Side-chain replacements in a nanobody against a Segatella HEAT repeat protein

The target was a HEAT repeat domain-containing protein from Segatella, and the sequence used may represent a single domain of it. Its binding site was formed mainly by helices, with contributions from the adjoining loops.

Target sequence: MKIKNLEEALICFKENAIIHGECTQNGDYKRGNKSHKNIINAIKYISAEHKYEILEPLLEDNNLSVRIWAAYALLHVNTPKAVKALKEIVKTDSGIMGFNAEMTLDEFKKGNI

Starting nanobody (VHH) sequence: EVQLVESGGGVVQPGGSLRLSCAASGFTGEVLADYWYRQAAGIERELIASITSGGITKYVDSVKGRFTISRDNSENTMYLQMNSLRAEDTGLYYCARLGRLSDHPLNMTAYWGQGTLVTVSS

Predicted structure:
């Protein structure tokens, strides 16, 4: 997928984050790996354009995976907001997505992301 | 091909015990966590126990003190010891393994077994 502008990057990010969250939970790792690559490409485009702020509204999206991916992308750009969003998910989801958010926080604290 | 296969289900009277096993094969990545879920008829699948790669366990209140999740690292098998079984424990029990797919910390997926049936009836 070739991203041509910020609107396409945001659409690609959000759509693939939804898919990735579904695949993380249901075991469709082939589709999950593809969606993961698409998310990373969208983040790279947004980073190259220096437009990370377009992801900030997604910290409050209804979809947990969208929130986690947005927080991941913003951890070094707006640390307080990203950490707050991840902590909220850990507090309210005891399953796989809550674990994903907790691991993201732990890896950030360790300096691995 | 990754496969998880549950075994050890069956029919047991209230107060009885069962030990479920989940054998994982074909898995070569980093294990992040293992889980047991259960599903009673007409109800959504419920998480009941988890164990992290570091050995930290968690349980839902309805099974605390009665169920124990564990893992045998040398055989790549996880277990659920179920004691003091009750009629409401009846259901299809699934194991799941959360594994890392790549170096990226968010790229992971759950692998699921097909389930083993536990029936607690007098």

All structures and binding outcomes were computational predictions, with nothing measured in the laboratory. Residues are numbered sequentially along each chain, not by an antibody scheme.

In the starting model, the nanobody met the target mostly through CDR3, assisted by CDR1 and the framework. Each variant carried one replacement and was compared with the template, meaning the best design up to that point.

1. Asn107→Leu in CDR3 was predicted to bind far more weakly than the starting design, which remained the template. The asparagine had hydrogen-bonded to target His20 and Asn33 and rested against target His36, whereas the variant could not be placed reliably on the target. Leucine is similar in size but cannot form side-chain hydrogen bonds, so this polar patch probably required a polar partner.

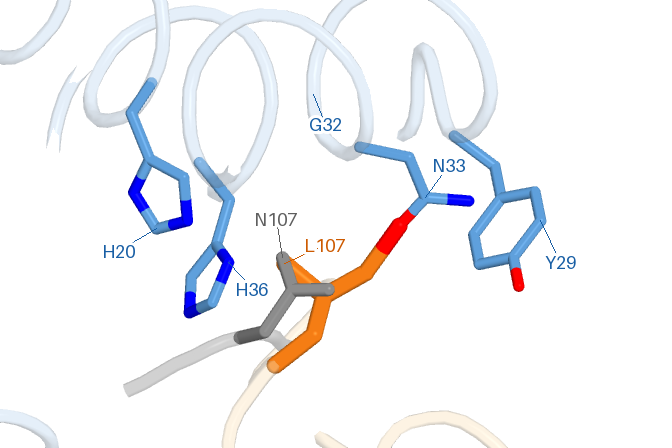
Asn107→Leu near target His20, Asn33 and His36, with the old side chain in gray, the new one in orange and target residues in blue. Only one of the repeated predictions is pictured each time, with dashes for its possible hydrogen bonds; some don't hold up in repeat predictions, and the text doesn't count them.

2. Leu106→Tyr in CDR3 gave a large predicted loss and was discarded. The leucine had sat among target Ile68, Trp69, Tyr72 and Thr104, a largely hydrophobic pocket. No dependable binding arrangement emerged with tyrosine, whose rigid, hydroxyl-bearing ring may have been too large for the space.

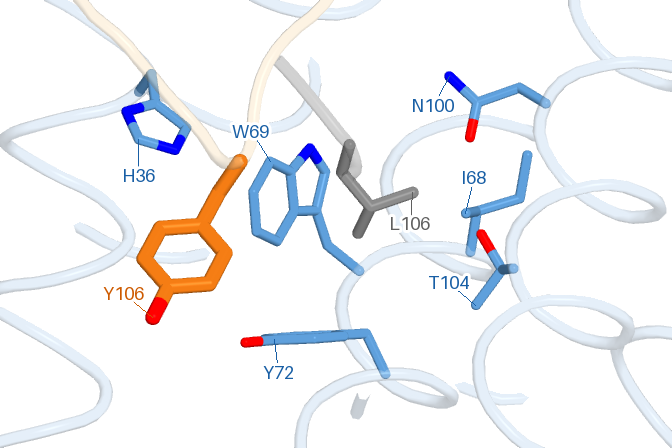
Leu106→Tyr, with the variant overlaid on the template's pose, among target Ile68, Trp69, Tyr72 and Thr104.

3. Leu98→Tyr in CDR3 lowered predicted affinity, and leucine was retained. Tyrosine preserved the contacts with target Ile96 and Phe99, reached target Thr24 and hydrogen-bonded to target Asn100. Other additions included a salt bridge from binder Arg100 to target Glu107. However, binder His104, Leu106 and Met108 lost their packing against target Trp69, Ile68 and Asn100, respectively. The larger ring may have gained its contacts at the expense of the fit further along the loop.

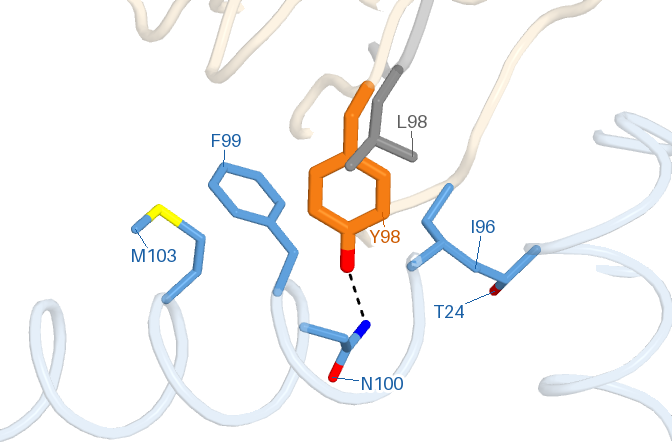
Leu98→Tyr beside target Thr24, Ile96, Phe99 and Asn100.

4. Gly29→Leu in CDR1 was predicted to bind more tightly, and this variant became the template. Neither residue made lasting contact with the target, so the contacts did not explain the gain. One possibility is that replacing a flexible glycine steadied CDR1.

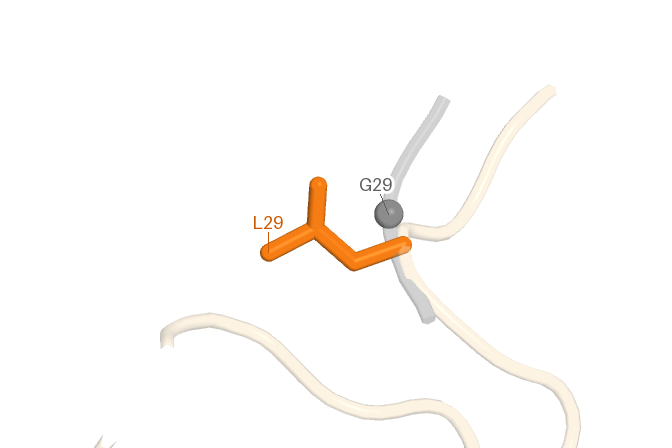
Gly29→Leu in the binder, with no target residue near enough to be drawn.

5. Tyr35→Phe in CDR1 left predicted affinity essentially unchanged and was not adopted. Both rings lay against target Gly95 and Ile96, and the variant added a contact between binder Thr52 and target Phe99. The tyrosine hydroxyl therefore appeared to contribute little.

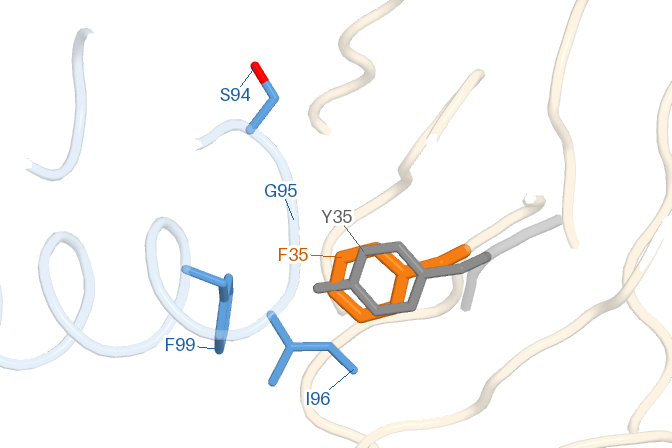
Tyr35→Phe beside target Ser94, Gly95, Ile96 and Phe99.

6. Pro105→Val in CDR3 produced a predicted gain and was carried forward with Leu29. Proline had touched target Glu107 and Ile113, and valine kept both while also reaching target Tyr72 and Met103. The backbone of binder Leu106 gained a hydrogen bond to target His20, and binder Thr109 shifted its packing from target Thr24 to target Tyr29. Removing the proline ring may have let the loop settle more closely while keeping a compact nonpolar group at this position.

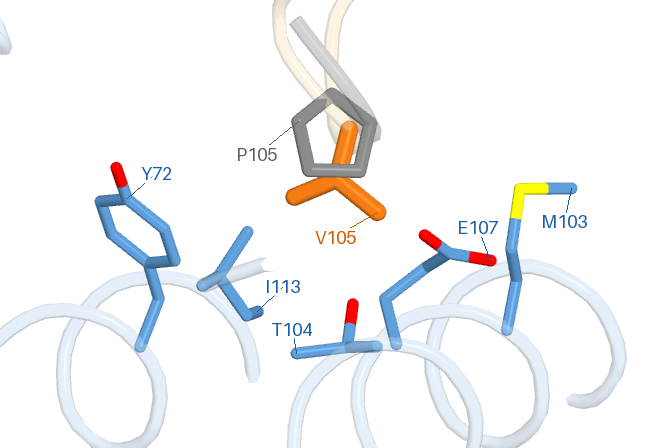
Pro105→Val among target Tyr72, Met103, Glu107 and Ile113.

7. With Leu32→Asp in CDR1, the nanobody was expected to be a weaker binder, and the template was kept. Leucine had spanned target Phe99 and Met103, but aspartate reached only Phe99. CDR3 packing also changed, with losses that included binder Val105 against target Ile113 and binder Thr109 against target Tyr29. A short, charged side chain was probably a poor match for this nonpolar surface.

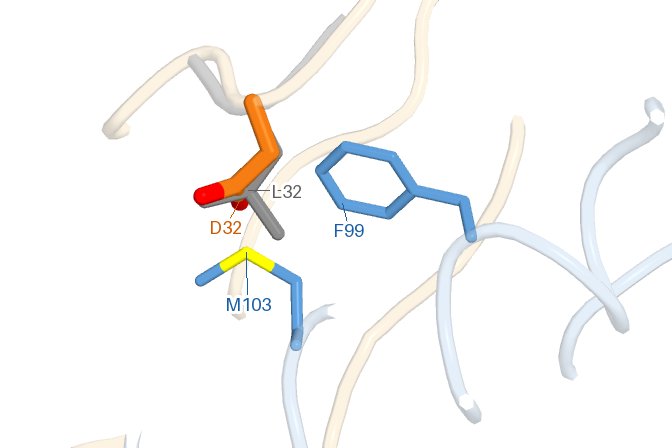
Leu32→Asp next to target Phe99 and Met103.

8. Leu32→Val was predicted to bind much more weakly and was set aside. Like aspartate, valine touched target Phe99 but missed Met103. Binder Val105 again lost target Ile113, although binder Thr52 gained contact with target Phe99. Together, the two replacements suggested that position 32 needed leucine's reach and that hydrophobicity alone was insufficient. The contacts did not show why valine cost more than aspartate.

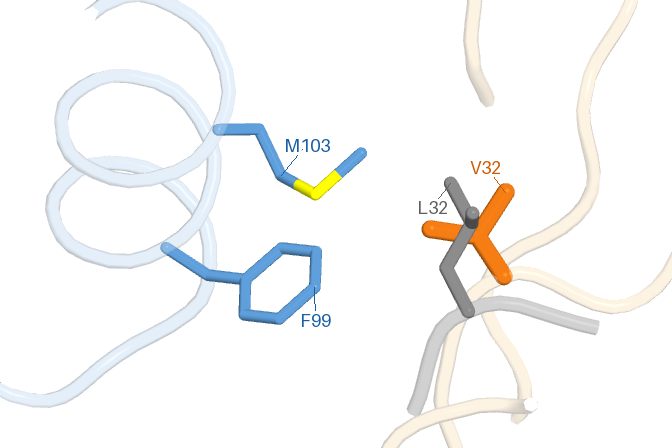
Leu32→Val next to target Phe99 and Met103.

9. Leu101→Asn in CDR3 sharply lowered predicted affinity and was not kept. Leucine had leaned on target Tyr29, whereas asparagine only grazed that ring and target Asn33. Binder Met108 gained contact with target Phe99, but binder Leu32 lost target Met103. Hydrogen bonds from binder His104 to target His36 and from the binder Leu106 backbone to target His20 also disappeared. The leucine may thus have helped to position the wider loop.

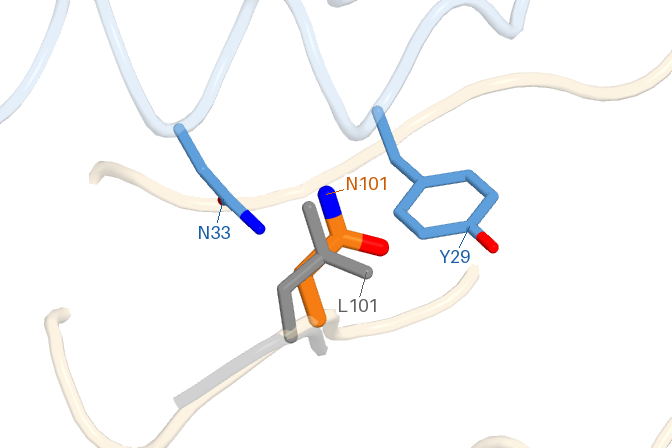
Leu101→Asn near target Tyr29 and Asn33.

10. The Asn107→His variant was expected to be a stronger binder and became the template, now carrying Leu29, Val105 and His107. Histidine preserved asparagine's hydrogen bond to target Asn33 and its contact with target His36. Binder Leu101 lost its packing against target Tyr29, and binder Thr109 lost a hydrogen bond to the backbone of target Cys23, so the contacts did not account for the gain. The imidazole may have filled the site better while retaining the hydrogen bonding that leucine could not offer in variant 1.

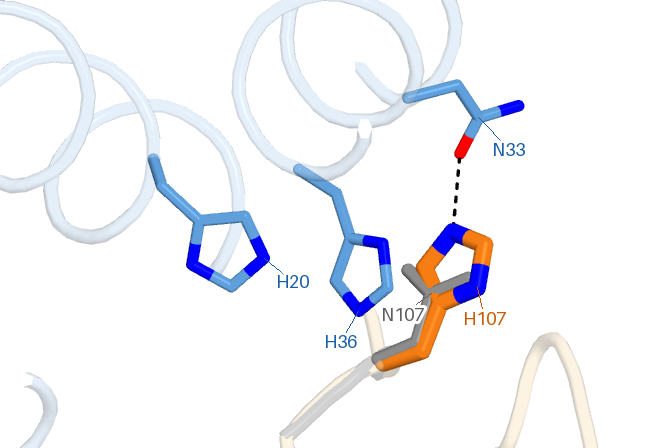
Asn107→His beside target His20, Asn33 and His36.

11. His104→Val in CDR3 caused a large predicted loss, so histidine stayed. It had hydrogen-bonded to target His36 and Tyr72 and packed against both, as well as target Trp69. Valine kept only the packing against His36. Binder Val105 gained a backbone hydrogen bond to target His36 but lost target Met103 and Glu107, and binder Leu106 lost target Tyr72. A small aliphatic group apparently could not stand in for a polar ring in this aromatic cluster.

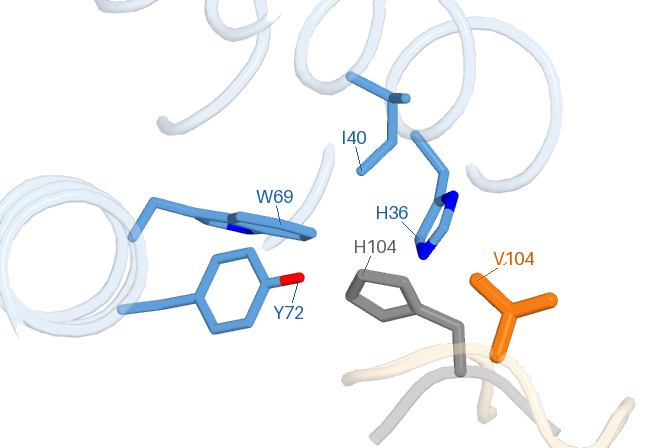
His104→Val among target His36, Ile40, Trp69 and Tyr72.

12. Predicted affinity was far lower with Arg100→His in CDR3, and the template was unchanged. Both side chains merely brushed target Met103, leaving the loss unexplained by the contacts. Arginine's charge or flexibility may have mattered indirectly.

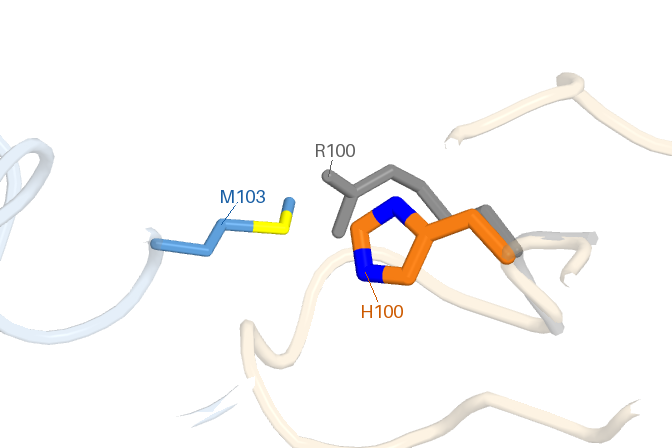
Arg100→His near target Met103.

13. Leu106→Phe was predicted to bind far more weakly and was dropped. Phenylalanine retained the backbone hydrogen bond to target His20 and the contacts with target Ile68, Trp69, Tyr72 and Asn100, and it added packing against His20. Binder His104, however, lost its contacts with target Trp69 and Tyr72, including the hydrogen bond to the latter. Taken with variant 2, this suggested that an aromatic ring overfilled the pocket, here at a neighbor's expense.

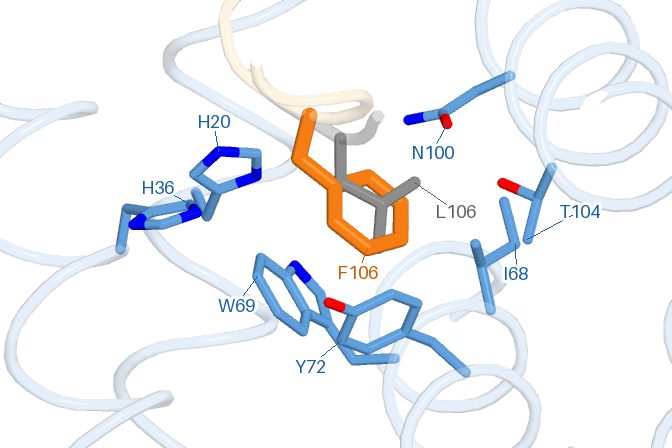
Leu106→Phe among target His20, Ile68, Trp69, Tyr72 and Asn100.

14. Lys58→Arg in CDR2 was predicted to bind about as tightly as the template and was not carried forward. Lysine had scarcely reached target Glu102, while arginine formed a salt bridge with it. Such ion pairs often yield little net benefit, because both charges must give up interactions with water, and that may have applied here.

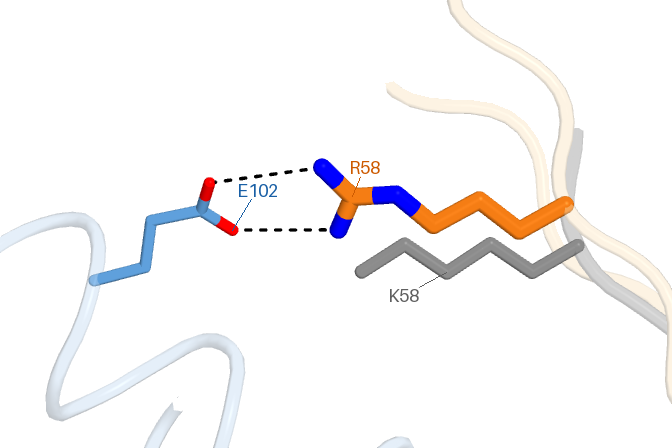
Lys58→Arg beside target Glu102.

15. The Leu98→Lys variant was expected to be a much weaker binder and was rejected. Lysine gave up leucine's contacts with target Ile96 and Phe99 and only skimmed target Met103. The nanobody shifted on the target, bringing binder Tyr37 to target Thr24 and Asn26, while binder Leu32, Leu47 and Val105 lost target Phe99, Ser94 and Tyr72, respectively. As with tyrosine in variant 3, a longer, more polar side chain seemed less suited than leucine to this hydrophobic patch.

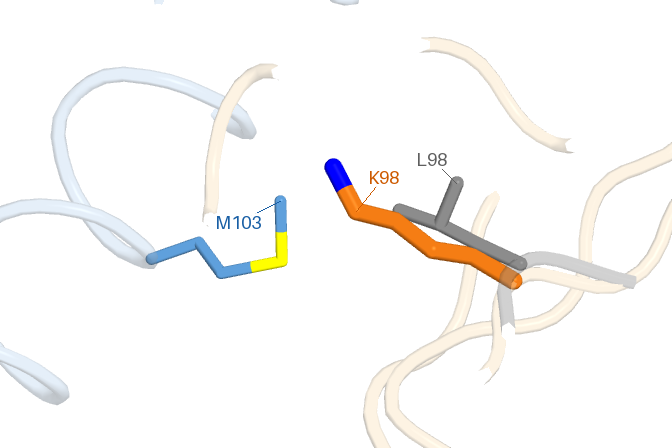
Leu98→Lys near target Met103, with the template overlaid on the variant's pose.

16. Arg100→Trp led to a large predicted loss, and arginine was retained. Tryptophan packed against target Met103, which arginine had only grazed. Binder Leu101 replaced binder Thr109 against target Tyr29, and Thr109 recovered its hydrogen bond to the backbone of target Cys23. These changes offered no clear explanation. Since histidine fared similarly, the position may have depended on positive charge or tolerated rings poorly.

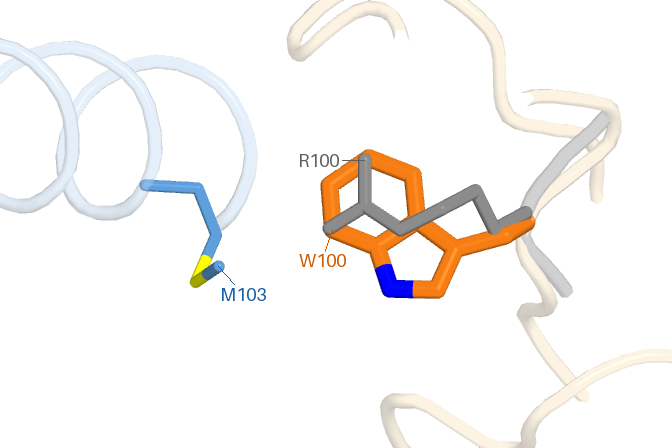
Arg100→Trp near target Met103.

The best design overall was variant 10, which combined Gly29→Leu/Pro105→Val/Asn107→His. It was predicted to bind far more tightly than the starting nanobody, and its interface was modelled with confidence.

Final nanobody sequence: EVQLVESGGGVVQPGGSLRLSCAASGFTLEVLADYWYRQAAGIERELIASITSGGITKYVDSVKGRFTISRDNSENTMYLQMNSLRAEDTGLYYCARLGRLSDHVLHMTAYWGQGTLVTVSS

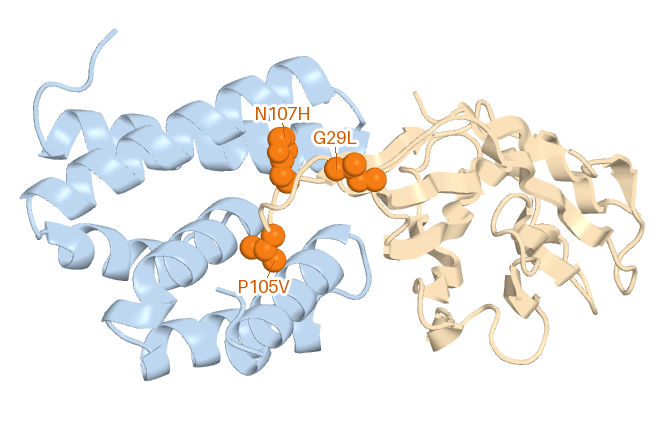
The final complex, with the target in pale blue, the nanobody in pale orange and the side chains from Gly29→Leu/Pro105→Val/Asn107→His as orange spheres.

The predictions favored an interface centered on binder residues 104 to 107. Position 104 was best served by a hydrogen-bonding ring against target His36, Trp69 and Tyr72, and position 105 by valine rather than proline against target Tyr72, Met103 and Glu107. Leucine suited position 106, in the pocket lined by target Ile68, Trp69 and Tyr72. Position 107 called for a polar side chain able to bond to target Asn33, with histidine the best of those tried.

Beside this core, binder Leu32, Tyr35, Leu98 and Met108 covered the nonpolar surface of target Ile96, Phe99 and Met103, and phenylalanine served about equally well at position 35. Binder Ala110 and Trp112 hydrogen-bonded to the target backbone at Thr24 and Gln25, although neither was varied. The predictions also favored Leu29, Arg100 and Leu101 in the binder, despite their having little or no direct contact in the final model. They disfavored aromatic rings at binder positions 98, 100 and 106, lysine at 98, shorter side chains at 32, asparagine at 101, and aliphatic residues at 104 or 107. Added contacts alone did not reliably raise predicted affinity, particularly when neighboring CDR3 residues lost their hold on the target's aromatic pocket.